# Fitting an antibody to a nucleotidyltransferase domain

The target was a polymerase beta nucleotidyltransferase domain-containing protein from Candidatus Gottesmanbacteria, or possibly one domain of it: MVPISQEKIHDLCKKNDIAFLGVFGSAARDEYKGDSDVDLLVRYARPKGLFEHSGVALAFESLFGRKVDLVTDGALSKYIRTNVYRDLKPLYGKLQS

The starting binder was an antibody Fv: VH: QVQLQQPGAELVKPGASVKLSCKASGYTFTSYRMHWVKQRPGRGLEWIGRINPRLLSTAYNEKFKSKATLQVDKPSSTAYMQLSSLTSEDSAVYYCARLDRRPTYSVDYWGQGTTLTVSS VL: QAVVTQESALTTSPGETVTLTCRSSTGISGTGYYVNWVQEKPDHLFTGLIGGNNIRVPGVPARFSGSLIGDKAALTITGGQTEDEAIYFCALLGDDFLVFGGGTKLTVL

The site had two main parts. An acidic patch gathered Asp37, Asp39 and Asp69, with Lys67 nearby, while a helix presented Leu50, Phe51, Ser54, Ala57 and Leu58. Broadly, the heavy chain faced the patch and the light chain faced the helix.

Binder residues are labelled heavy or light, and all others are the target's. Numbering runs sequentially along each chain. Every structure and effect on binding was computed, not measured. Each candidate was built from, and compared with, the best design so far, called the working design.

## The light CDR3 and its heavy-chain partners

The first candidate, light Asp95→His, was predicted to help binding. Histidine kept the backbone hydrogen bond to Ser54 and the packing against Ser54 and Ala57. It also reached Asp69 and hydrogen-bonded to the backbone of Leu70, while heavy Thr58 gained a backbone bond with Ala75. Removing a negative charge near Asp69 plausibly helped too. This became the working design.

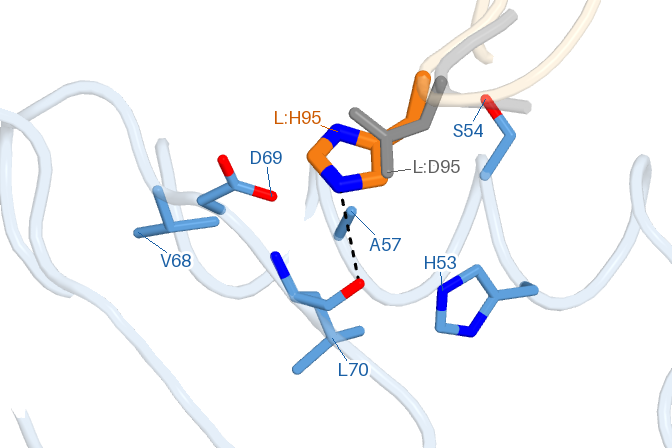
Light Asp95→His near Ser54, Ala57, Asp69 and Leu70, with the old side chain gray, the new one orange and target residues blue. Throughout, dashed lines are the polar contacts of just the one model drawn; a bond that most other predictions lack is treated as absent in the text.

Heavy Asn52→Arg + light Phe97→Tyr showed far weaker predicted binding. The tyrosine preserved the contacts with Leu50, Phe51 and Ser54. The arginine turned a hydrogen bond to Asp69 into a salt bridge, but heavy Arg54 lost its own bridge there, and heavy Leu55 left Asp39 and Asp69. Crowding around Asp69 may have been the problem, though neither edit was tested alone.

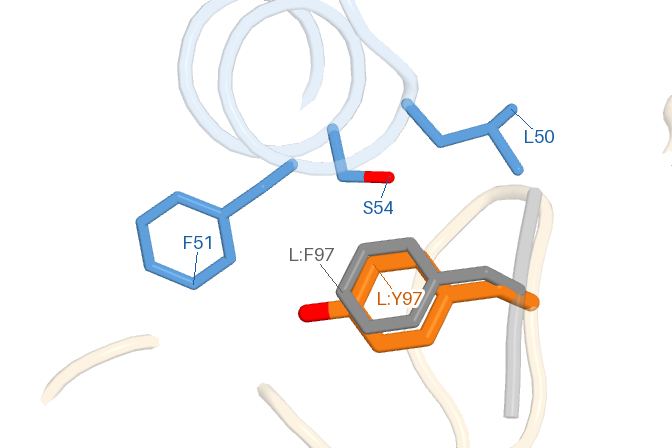
Light Phe97→Tyr beside Leu50, Phe51 and Ser54.

With heavy Tyr105→Asp + light Asp96→Ser, the antibody was expected to bind better. Heavy Tyr105 had only grazed Glu61, whereas aspartate formed a salt bridge with Lys67. Light position 96 gave up its hydrogen bond to His53, and the heavy Thr58 bond also went, but light His95 settled against Leu70. The new charge pair was a plausible source of the gain. Both edits were carried forward.

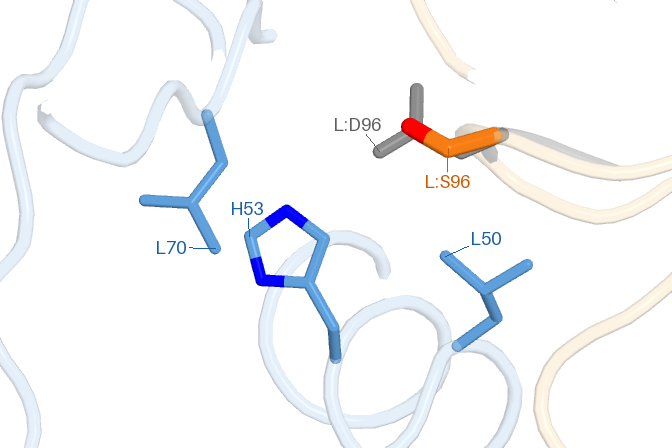
Light Asp96→Ser with Leu50, His53 and Leu70.

## The heavy loops around the acidic patch

Heavy Leu56→Ile + heavy Asp105→Gly lowered modelled binding. Isoleucine lost leucine's faint contacts with Ala75, Ser77 and Tyr79, and glycine could not bridge to Lys67. Heavy Arg101 also let go of Glu61, Val68 and Asp69, suggesting a wider disturbance of the charged network.

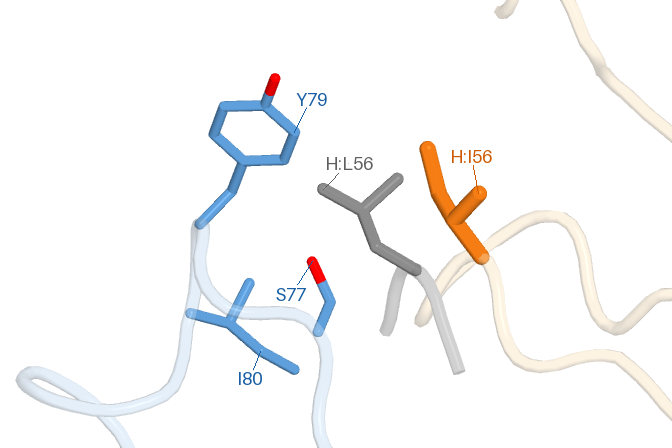
Heavy Leu56→Ile near Ser77, Tyr79 and Ile80.

Relative to the working design, heavy Ser57→Ala was predicted to bind about the same. Both small side chains merely brushed Val71 and Ala75, so the hydroxyl seemed dispensable. Heavy Trp47 regained contact with Leu50, and heavy Thr58 with Ala75, but the edit was not kept.

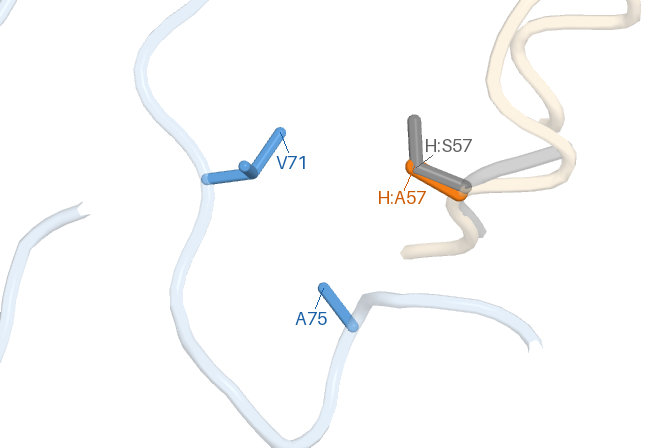
Heavy Ser57→Ala beside Val71 and Ala75.

When heavy Arg33→Tyr was applied, computed binding stayed flat. A hydrogen bond to Asp69 replaced the salt bridge, suggesting that a neutral donor could serve here. Elsewhere, gains at Leu50, Val68 and Val71 came with losses between the light CDR1 and the helix. The working design kept its arginine.

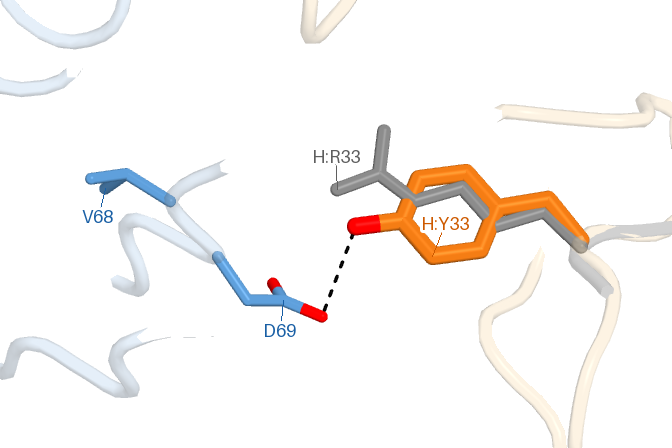
Heavy Arg33→Tyr with Val68 and Asp69.

Heavy Ser57→Arg + light Tyr34→Trp seemed to hurt binding in the prediction. Tryptophan rested on Leu58, as tyrosine had. Arginine reached much farther than serine, lying against Phe24 and Val71 and bridging to Asp39 and Asp69. However, heavy Arg54 lost its bridge to Asp69, and heavy Arg101 its bonds to Glu61 and Val68. Again, an added arginine may have competed with those already present.

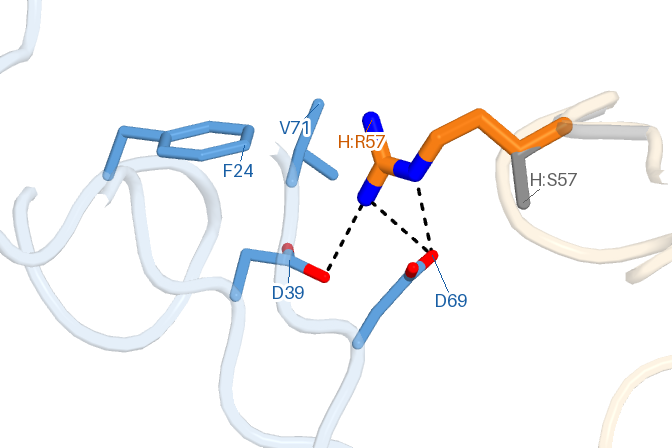
Heavy Ser57→Arg among Phe24, Asp39, Asp69 and Val71, with the old binder laid onto the new pose.

The heavy Arg54→His + heavy Leu56→His candidate showed weaker predicted binding than the working design. Heavy His56 made firmer contact with Ser77, but heavy position 54 lost its salt bridges to Asp39 and Asp69. Histidine, shorter and mostly uncharged, was probably a poor substitute for arginine facing these carboxylates.

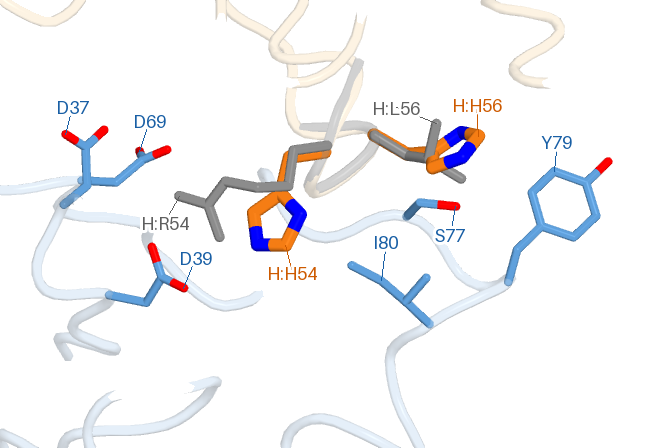
Heavy Arg54→His + heavy Leu56→His with Asp37, Asp39, Asp69 and Ser77.

## Where the light CDR3 met helix and strand

With heavy Leu56→Tyr + light His95→Leu, the antibody was expected to bind worse. The tyrosine found Ile80. Light Leu95 still lay against Ser54, Ala57 and Leu70, but lost the Asp69 contact and the hydrogen bond to Leu70, which a hydrocarbon side chain cannot supply. Heavy Arg101 also lost its bridges to Asp37 and Asp69, so the cause remained uncertain.

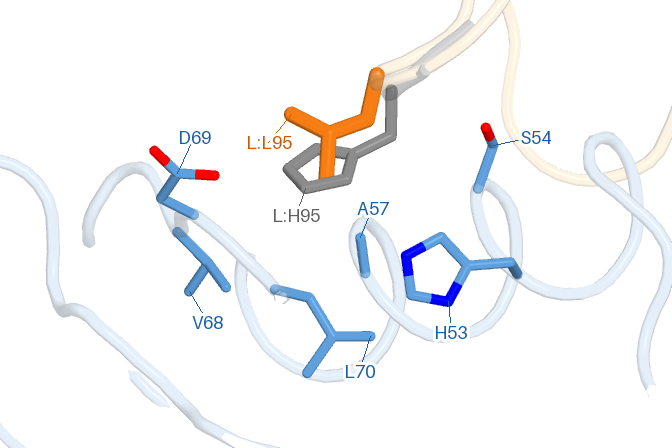
Light His95→Leu near Ser54, Ala57, Asp69 and Leu70.

Light Gly94→Asp sharply lowered modelled binding. Glycine had scarcely met Ser54, and aspartate hydrogen-bonded to it. Yet light Gly32 lost its own bond to Ser54, and light Ala2 and light Tyr33 came off Phe51. A charged side chain apparently could not fit here without disturbing its neighbours.

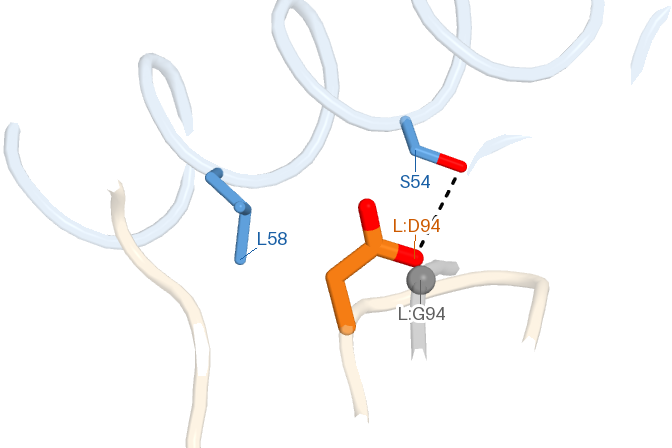
Light Gly94→Asp beside Ser54 and Leu58.

Relative to the working design, heavy Arg102→Phe + light His95→Trp was predicted to bind far worse. Heavy Arg102 had leaned on Lys67, and light His95 had spanned helix and strand. The candidate could not be placed reliably on the target, leaving no new contacts to explain the drop.

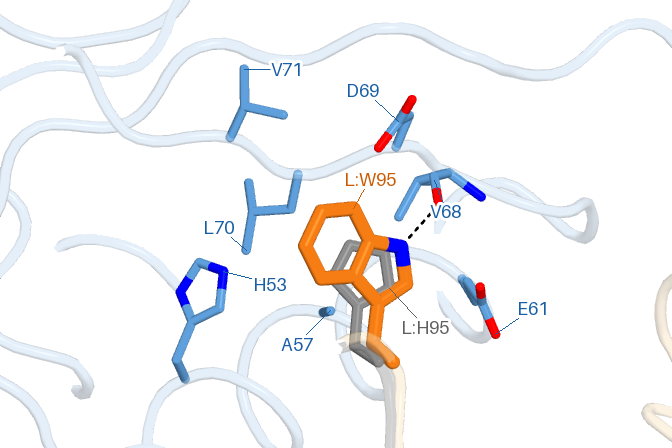
Light His95→Trp with Ala57, Val68, Asp69 and Leu70.

## In and behind the contact loops

When heavy Tyr32→Ser + light Val35→Pro was applied, computed binding went up. Neither position made lasting contact with the target, before or after. Heavy Trp47 met Leu50 and light His95 met Val68, while light Tyr34 left Leu58 and heavy Arg101 lost its bridge to Asp69. These mixed shifts did not explain the gain, though altered loop shape was one possibility. Both edits entered the working design.

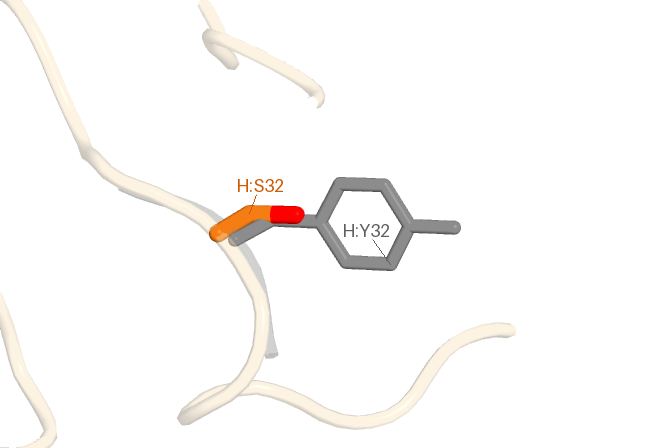
Heavy Tyr32→Ser, with no target residue near enough to draw.

Heavy Asp100→Asn looked neutral for predicted binding. Neither residue engaged the target steadily, so this charge seemed to matter little. The edit was dropped.

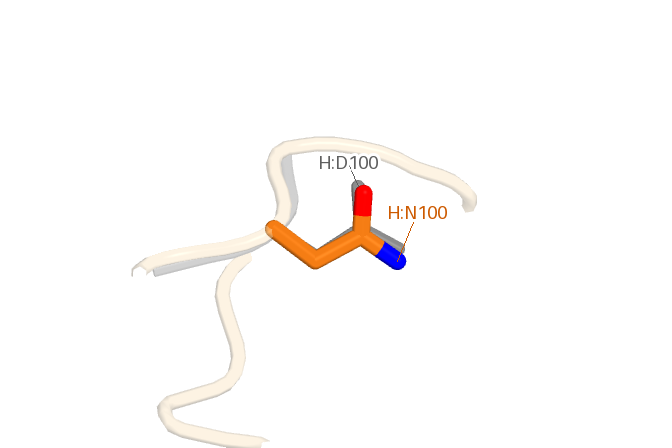
Heavy Asp100→Asn, with no target residue within drawing range.

Heavy Ser57→Ala, tried on the updated working design, showed modelled binding on par with it. Contact with Val71 and Ala75 remained marginal. Heavy Arg101 recovered its bridge to Asp69 without evident benefit, and the serine stayed.

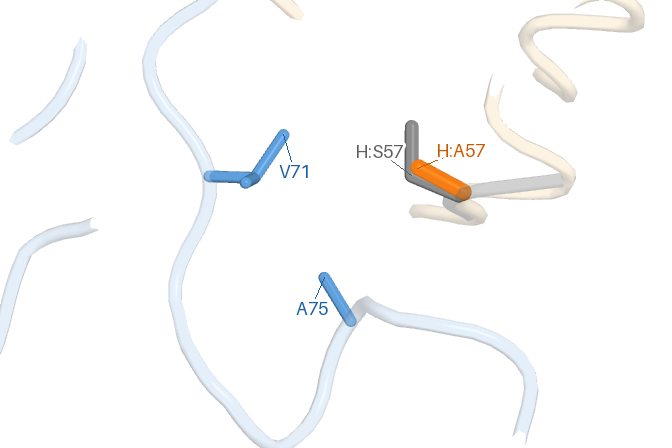
Heavy Ser57→Ala near Val71 and Ala75.

With heavy Arg33→Tyr + heavy Ser57→Ala, the antibody was expected to bind about equally well. Tyrosine again swapped the Asp69 salt bridge for a hydrogen bond, and alanine sat more firmly against Val71. Edits that had been neutral separately were neutral together, and neither was kept.

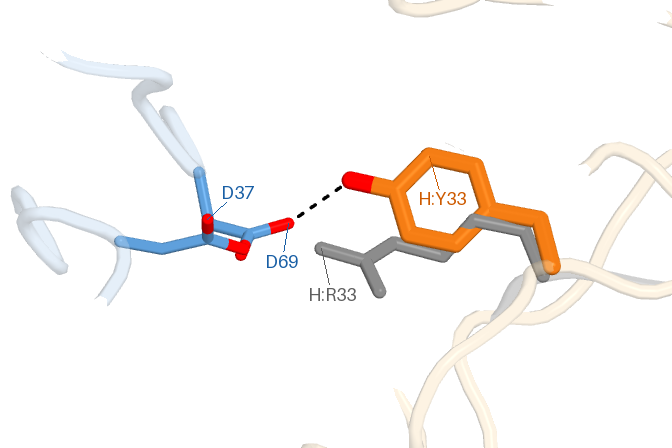
Heavy Arg33→Tyr with Asp37 and Asp69.

## The helix face

Light His95→Ile + light Phe97→Trp greatly lowered predicted binding. Tryptophan retained Leu50 and Phe51 and added a hydrogen bond to Ser54. Isoleucine lay against Ala57, Leu58 and Glu61, without histidine's bonds to Ser54 and Leu70 or its contacts with Val68 and Asp69. Losing that hold on the strand was a likely cost, although the larger aromatic may have contributed.

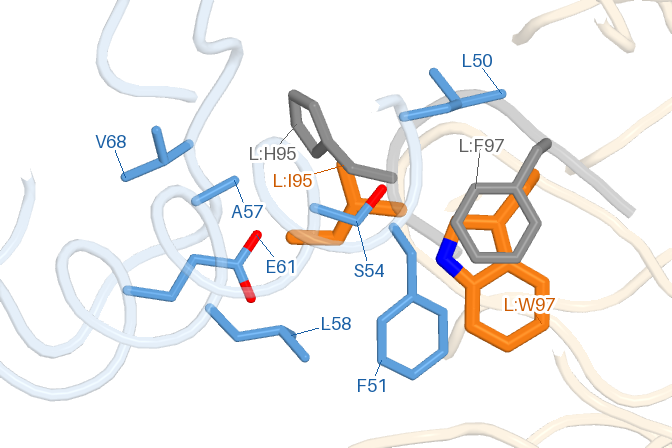
Light His95→Ile + light Phe97→Trp with Leu50, Phe51, Ser54, Ala57, Leu58 and Glu61.

## The whole interface

The best design carried light Asp95→His + heavy Tyr105→Asp + light Asp96→Ser + heavy Tyr32→Ser + light Val35→Pro. It was predicted to bind far better than the start, with a confidently modelled interface.

Its sequence was: VH: QVQLQQPGAELVKPGASVKLSCKASGYTFTSSRMHWVKQRPGRGLEWIGRINPRLLSTAYNEKFKSKATLQVDKPSSTAYMQLSSLTSEDSAVYYCARLDRRPTDSVDYWGQGTTLTVSS VL: QAVVTQESALTTSPGETVTLTCRSSTGISGTGYYPNWVQEKPDHLFTGLIGGNNIRVPGVPARFSGSLIGDKAALTITGGQTEDEAIYFCALLGHSFLVFGGGTKLTVL

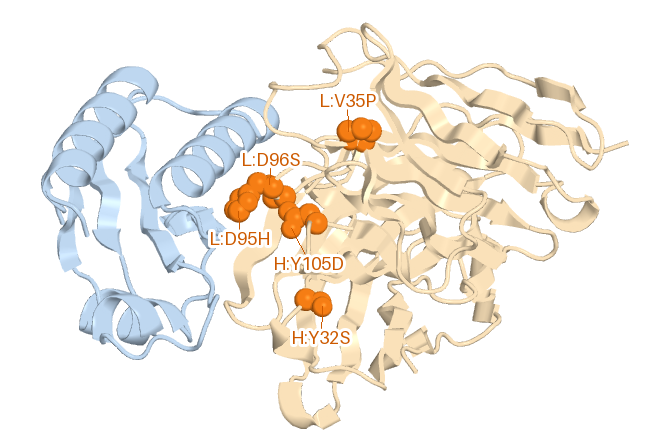
The final complex, with the target pale blue, the binder pale orange and side chains that differ from the start as orange spheres.

At the acidic patch, the predictions favored the existing arrangement of positive charges and hydrogen-bond donors. Heavy Arg54 bridged Asp39 and Asp69, heavy Asn52 bonded to Asp69, and heavy Arg101 and heavy Arg102 engaged Asp37. Heavy Asp105 supplied the opposite charge for Lys67. Heavy position 33 accepted arginine or tyrosine, and heavy position 57 accepted serine or alanine.

Along the helix, the favored design covered Leu50 and Phe51 with the hydrophobic side chains of heavy Trp47, light Phe97 and light Ala2. Histidine at light position 95, able both to pack and to hydrogen-bond to the strand, gave the only gain traced to a single edit.

The predictions argued most directly against replacing light Gly94 with aspartate. In paired edits, they also disfavored hydrophobic replacements for light His95, removal of heavy Arg54 or heavy Asp105, and extra arginines at heavy positions 52 and 57, where new salt bridges came at the expense of established ones.